# Fitting a minibinder to peptide deformylase

A binder for this site faces a mixed chemical problem: the surface combines nonpolar side chains, exposed backbone groups and charges of both signs, and any polar group that gives up water on binding needs a new partner. The target is peptide deformylase from Pseudomonadota, the enzyme that removes the formyl group from the N-terminal methionine of new proteins.

Target sequence: MALLNILCYPDPRLHTVAQPVAEVDARIRQLIRDMAETMYAAPGIGLAATQVNVHQRVMVIDVSDTRDQLQAFINPELTETSAQTKPGEEGCLSVPGIYDTVERSERIRLRALNEEGKAVEIDANGLLAVCIQHEVDHLNGKVFVDYLSALKRMRIKTKMKKRAHAR

Starting binder, 68 residues: YLLEFLRRGDQVDAEEGAKSFARFLVREGKLSEETIEKARRLYEQQGIPSEKAEEAIRYLERVLRERQ

Here is the predicted structure of the unmutated complex.
């Protein structure tokens, strides 16, 4: 089990579309454990494998108040997304120090495999729905700042360059 | 996904993160000086203010000592 390095925007590897997992085996379960350790340490409530330079469709989420109810989703697919959206402020472990408003569907249905390779289906709203959409975007090579204006994205890139130089 | 903090406008609550991280590592049998040092590097990457990062590290170190 290990803490993984988190890629930082505008690293081009964040725009890589993740490939499906063929089998949920011991290697995938180890990745899930490493991603969970990384998420909790950062800290975050969600992490996608793309963010740790693993281009497989794996994500971990824990939106619980107790921060001890990890969920892992493999090959996640949004089978329904409500037409009704709600603005919400989002942040990302790959865009440290940046928060801004993104519109997300209020309700979603997710189909995926769990860490045992068994099919699960979830109807979500609230924070869980936002988090799932955020992490699924990562697996599709998108980050939340992609929804912002070009002016905001340029400002964010400048800010990220300053962080990198300051170390 | 990073949850925004409502109090004091903090972007990340290092203390709450350290608690959840410690609970996870204890459950997995992985809390060690090595994992704590890796967490320190991760806090630096995330831009957590050094005062808060040191508080979080001291918390993790205390949990490690008590676990022995």
């Amino acid at each position: 089990m290990a803490l993984l390095n988190i890629l930082c925007y505008p690293d081009p590897r964040l725009h890589t579309v993740a490939q499906p997992v063929a089998e949920v085996d011991a290697r995938i379960r180890q990745l899930i454990r490493d991603m969970a350790e990384t998420m909790y340490a950062a800290p975050g409530i969600g992490l996608a494998a793309t963010q740790v330079n693993v281009h497989q469709r794996v994500m971990v989420i824990d939106v619980s108040d107790t921060r001890d109810q990890l969920q892992a989703f493999i090959n996640p697919e949004l089978t329904e997304t409500s037409a009704q959206t709600k603005p919400g402020e989002e942040g990302c472990l790959s865009v440290p120090g940046i928060y801004d408003t993104v519109e997300r569907s209020e309700r979603i249905r997710l189909r995926a495999l769990n860490e045992e390779g068994k099919a699960v289906e979830i109807d979500a709203n609230g924070l869980l729905a936002v988090c799932i959409q955020h992490e699924v975007d990562h697996l599709n090579g998108k980050v939340f700042v992609d929804y912002l204006s070009a002016l905001k994205r340029m400002r964010i890139k400048t800010k990220m360059k300053k962080r990198a130089h300051a170390r | 996904y990073l949850l925004e903090f409502l109090r004091r406008g903090d972007q990340v609550d290092a203390e709450e993160g350290a608690k959840s991280f410690a609970r996870f590592l204890v459950r997995e049998g992985k809390l060690s000086e090595e994992t704590i040092e890796k967490a320190r590097r991760l806090y630096e990457q995330q831009g957590i203010p050094s005062e808060k990062a040191e508080e979080a590290i001291r918390y993790l170190e205390r949990v490690l000592r008590e676990r022995q």

The binder meets the target with an N-terminal loop and two helices. All structures and outcomes here are computed predictions, untested by experiment. Each trial alters the best design so far, called the incumbent, and is compared with it. Changes always name binder residues.

## The helices and the loop between them

What does L42E do in helix 2?

Prediction: The calculation disfavors it. Leucine rests against target I6, A41 and A42, whereas glutamate leaves the binder without a reliable modelled pose. This nonpolar patch probably cannot compensate a buried charge. Leucine stays.

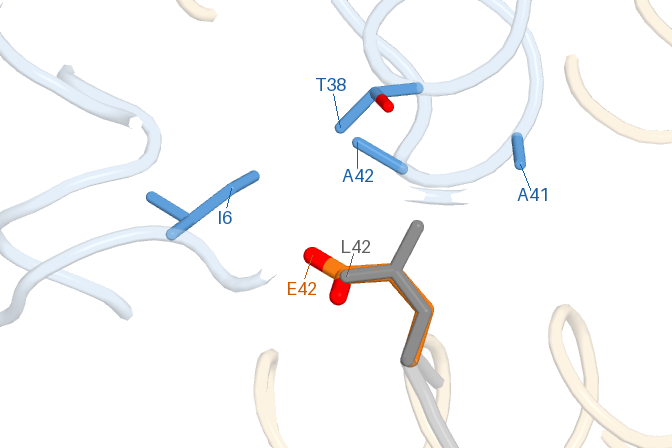
L42E near target I6, T38, A41 and A42, with the old side chain gray, the new one orange and target residues blue. The close-ups each come from a single predicted structure, whose polar contacts are dashed; the description keeps to bonds found in a majority of the models.

How does S20I fare in helix 1?

Prediction: Predicted affinity rises, and S20I enters the incumbent. Serine touches only target R67, while isoleucine also reaches Y40, plausibly covering more nonpolar surface. Binder R23 gains a hydrogen bond to the target R67 backbone.

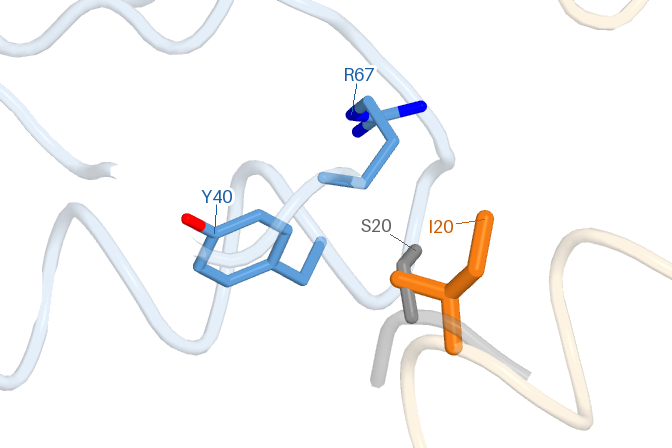
S20I with target Y40 and R67.

What about K30L, between the helices?

Prediction: The calculation sees little difference, so lysine remains. Both side chains lie against target M1, suggesting that either one's carbon chain can serve. Binder R23 loses its new hydrogen bond at no evident cost.

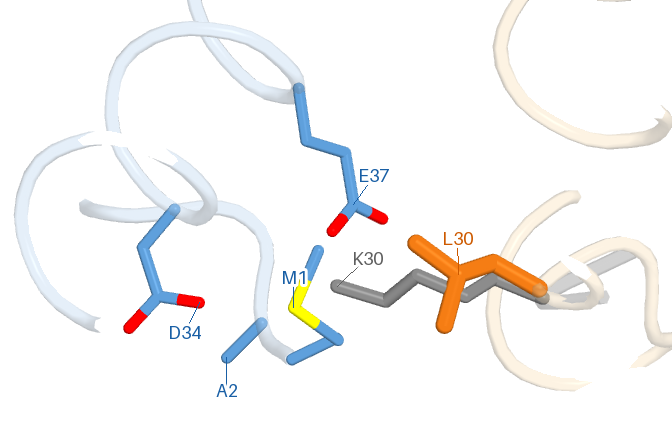
K30L with target M1, A2, D34 and E37.

## The N-terminal loop and helix 1

What follows from L3D in the N-terminal loop?

Prediction: It is predicted to strengthen binding greatly and is carried forward. Leucine merely touches target P43. Aspartate contacts P43, G44 and I45, makes a backbone-to-backbone hydrogen bond with P43, and forms a salt bridge with target R67. A short acid seems well suited to pairing with the arginine while letting the loop settle close.

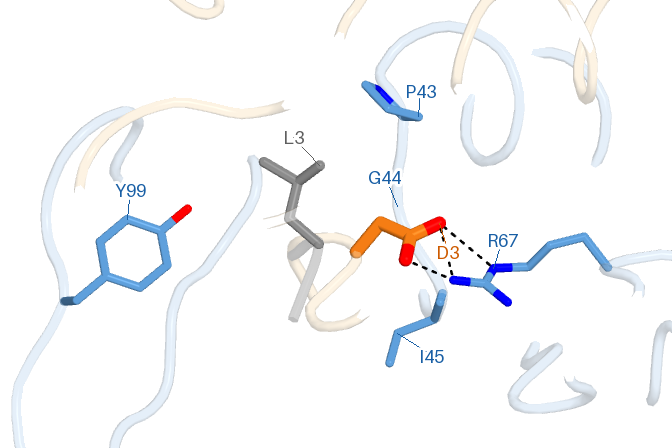
L3D with target P43, G44, I45, R67 and Y99.

What happens with F21Y in helix 1?

Prediction: Predicted affinity falls sharply, and phenylalanine is retained. It lies against target L3, E37, Y40 and A41. Tyrosine hydrogen-bonds to E37 but loses Y40, and several contacts of the binder's N-terminal loop disappear. In this design, accommodating the hydroxyl may shift the binder unfavorably.

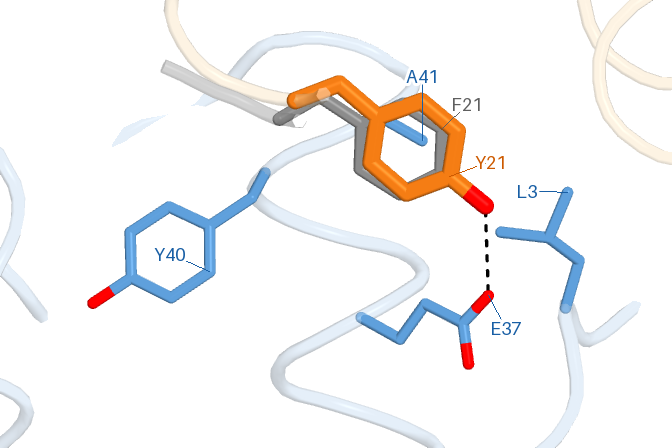
F21Y with target L3, E37, Y40 and A41.

How does the charge reversal E28K fare in the same helix?

Prediction: It is far inferior by the score and is dropped. Glutamate leans on target M1, while lysine finds no lasting partner. Repulsion from nearby target R33 might contribute, since one lost contact hardly explains so large an effect.

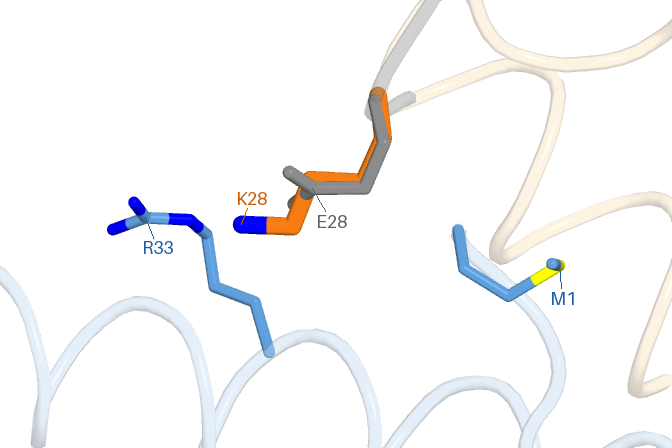
E28K with target M1 and R33.

What does L6F do in the N-terminal loop?

Prediction: It is predicted to weaken binding, so leucine stays. Either residue touches target P43, but with phenylalanine, binder Y1 loses target G46 and binder F5 loses target R67 and L127. The larger ring may displace its neighbors.

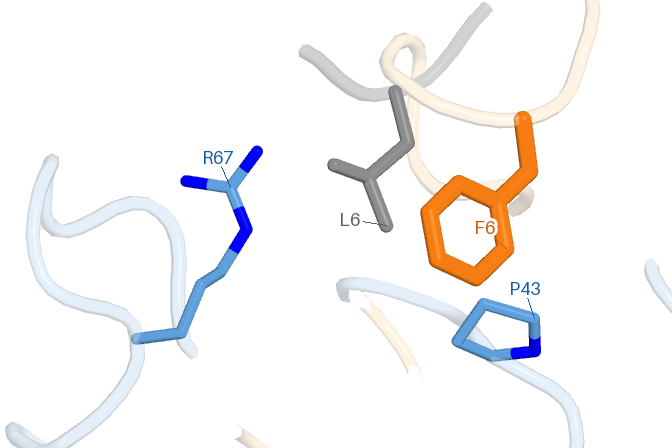
L6F with target P43 and R67.

And D3W, in that same loop?

Prediction: The calculation strongly disfavors it, and aspartate is kept. Tryptophan touches target I45 and R67 but gives up the salt bridge and the backbone hydrogen bond to P43. Added bulk apparently cannot replace these polar links.

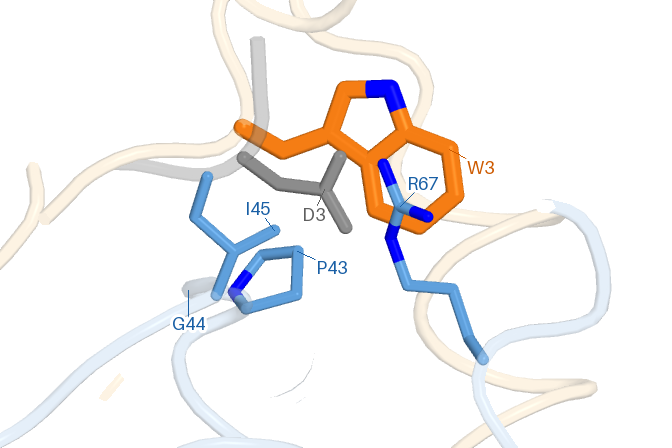
D3W with target P43, G44, I45 and R67.

## Helix 2 and the binder's N-terminus

What comes of Q46E in helix 2?

Prediction: Predicted affinity drops steeply, leaving the incumbent unchanged. Glutamine hydrogen-bonds to the backbone of target L93. Glutamate still touches L93 but loses that bond, probably because a carboxylate, unlike an amide, has no hydrogen to donate to a backbone carbonyl.

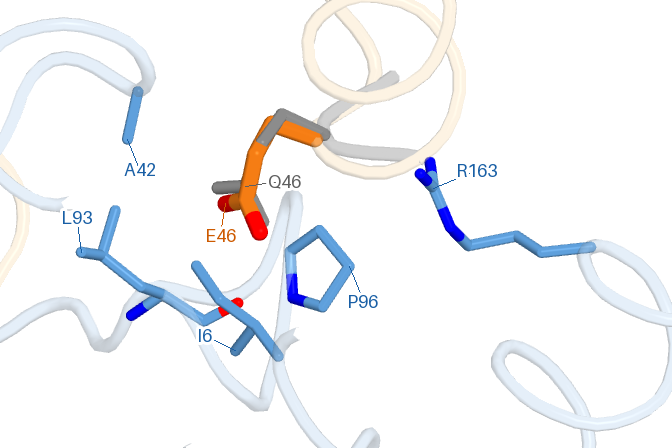
Q46E with target I6, A42, L93, P96 and R163.

How does D3F compare with the incumbent?

Prediction: It is inferior by the score and is set aside. Of aspartate's target partners, phenylalanine keeps only I45, forfeiting both the R67 salt bridge and the P43 hydrogen bond. As with tryptophan, the missing charge is a likely cause.

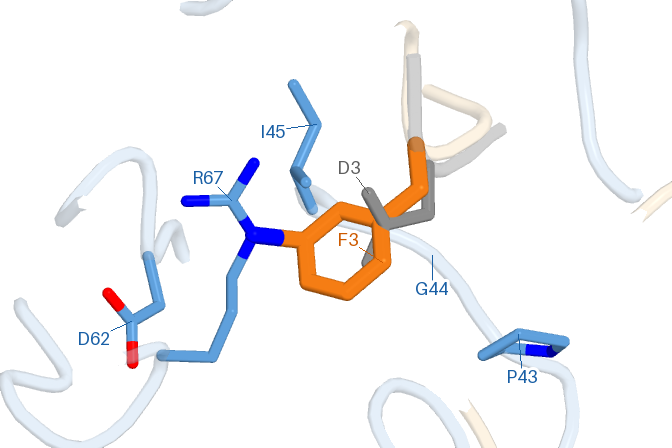
D3F with target P43, G44, I45, D62 and R67.

What does Y1S do at the binder's tip?

Prediction: It is predicted to weaken binding severely, so tyrosine stays. Tyrosine fills a pocket lined by target I45, G46, E90, L127, V130, C131 and H134, while its backbone hydrogen-bonds to I45, G46 and E135. Serine holds none of these contacts, and binder L2 also loses its backbone bond to target G91. A filled pocket seems necessary to keep the backbone in place.

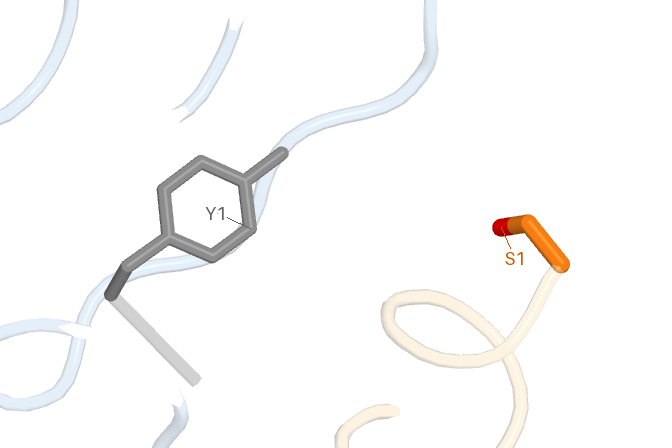
Y1S, with the old binder laid onto the new pose and no target residue close enough to be drawn.

What about L42F in helix 2?

Prediction: The calculation favors it, and it joins the incumbent. Phenylalanine keeps target A41 and A42 and trades I6 for L3 and T38. Binder T35 and K38 gain contacts with target M1, and binder R27 with target D68, although a few others lapse. Together with L42E, this suggests that the patch prefers a broad, uncharged side chain.

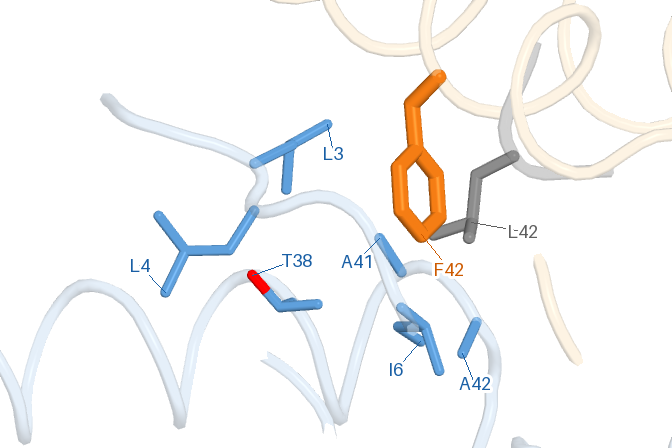
L42F with target L3, L4, I6, T38, A41 and A42.

## The N-terminal loop and the flanking helices

What is the effect of F5Y in the loop?

Prediction: Predicted affinity holds about level, and the change is not adopted. Phenylalanine only grazes target R67 and L127, and tyrosine adds just a glancing contact with D65. Neither ring appears to contribute much.

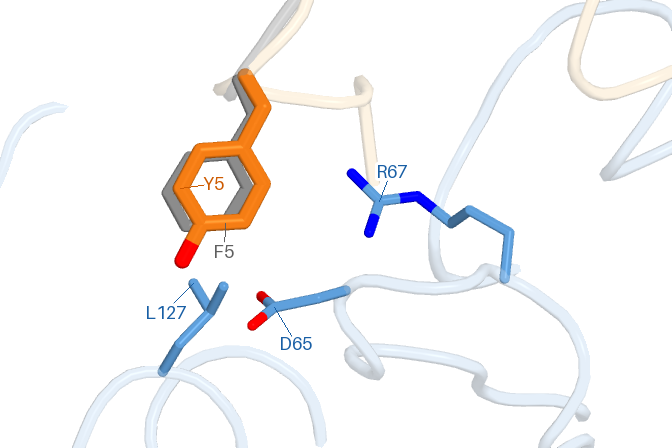
F5Y with target D65, R67 and L127.

How does F21Y fare now that the incumbent carries F42?

Prediction: This time it is about equal by the score, and phenylalanine stays. Tyrosine again hydrogen-bonds to target E37 but now keeps Y40. Meanwhile, binder K30 loses a salt bridge to E37, so one polar link may simply replace another. The same change can evidently fare differently once its surroundings shift.

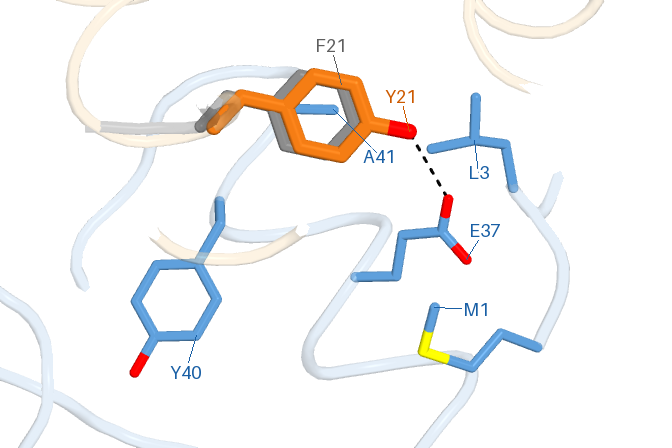
F21Y with target M1, L3, E37, Y40 and A41.

What happens with Y1M+F5S, both in the loop?

Prediction: The pair is predicted to strengthen binding and is carried forward. Methionine keeps tyrosine's backbone hydrogen bonds and pocket contacts, except for target L127. Its flexible, nonpolar chain plausibly suits an enzyme that acts on N-terminal methionine. Serine at position 5 only brushes target R67. Neither change is tried alone, so the credit cannot be divided.

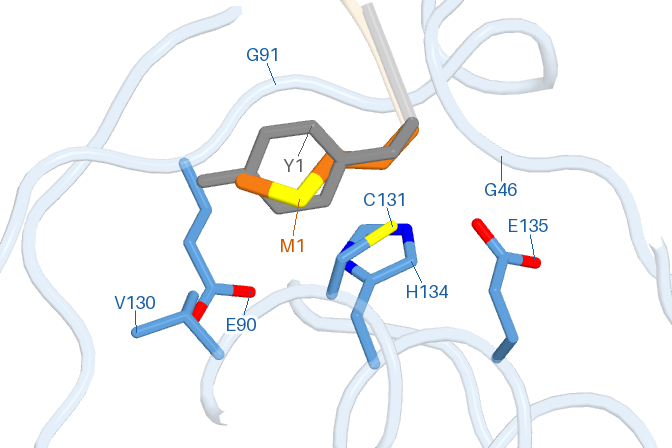
Y1M with target G46, E90, G91, V130, C131, H134 and E135.

What about D3E+Q46D, in the loop and helix 2?

Prediction: The calculation heavily disfavors the pair, and it is discarded. Glutamate keeps the salt bridge to target R67, but the longer acid comes close to target D65, a like charge. Binder Q46, which by now hydrogen-bonds to target N5 and touches I6, loses both as aspartate, keeping only its backbone bond to R163. Either change could be responsible.

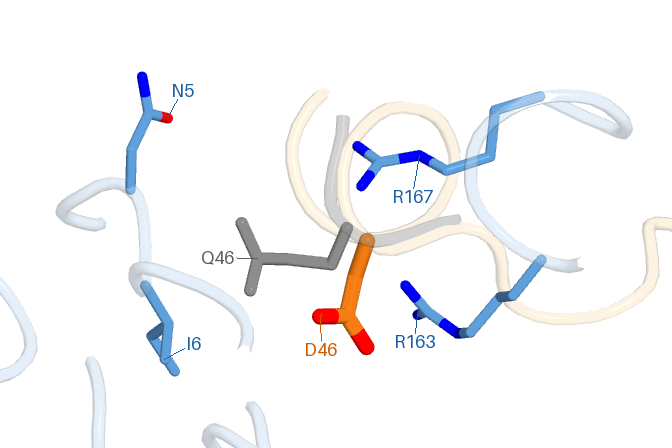
Q46D with target N5, I6, R163 and R167.

## What the target asks of a binder

The best design overall carries Y1M+L3D+F5S+S20I+L42F. It is far superior to the start by the score, and its interface is predicted with confidence.

Final sequence: MLDESLRRGDQVDAEEGAKIFARFLVREGKLSEETIEKARRFYEQQGIPSEKAEEAIRYLERVLRERQ

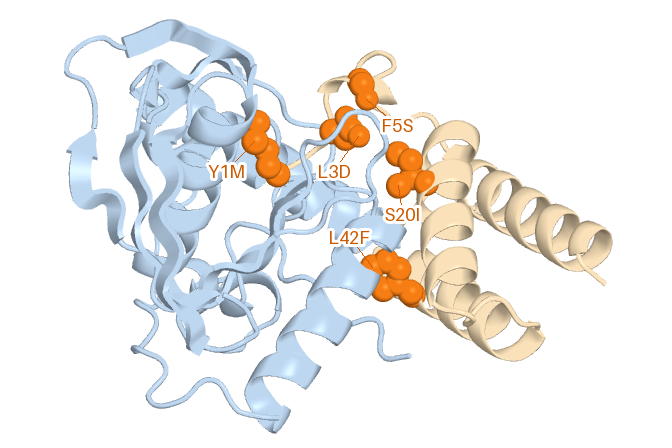
The final complex, with the target pale blue, the binder pale orange and side chains that differ from the start as orange spheres.

The predictions favor an anchored N-terminal loop. Binder position 1 needs a side chain large enough for the pocket by target V130, C131 and H134, such as methionine or tyrosine, so that the first two residues can hydrogen-bond through their backbone to target I45, G46, E135 and G91. Position 3 does best with aspartate facing target R67, while position 5 does not appear to need a ring.

On the helices, the calculation prefers nonpolar side chains: isoleucine at 20 against target R67, and phenylalanine at 21 and 42 around target L3 and A41. It also favors keeping glutamine at 46, an amide that can donate hydrogen bonds, and glutamate at 28, although that residue has no steady contact in the final model.

The predictions argue against serine at binder position 1, aromatic rings at 3, phenylalanine at 6, lysine at 28 and acids at 42 or 46. Tyrosine at 21 is neutral at best, a reminder that an added hydrogen bond need not raise predicted affinity.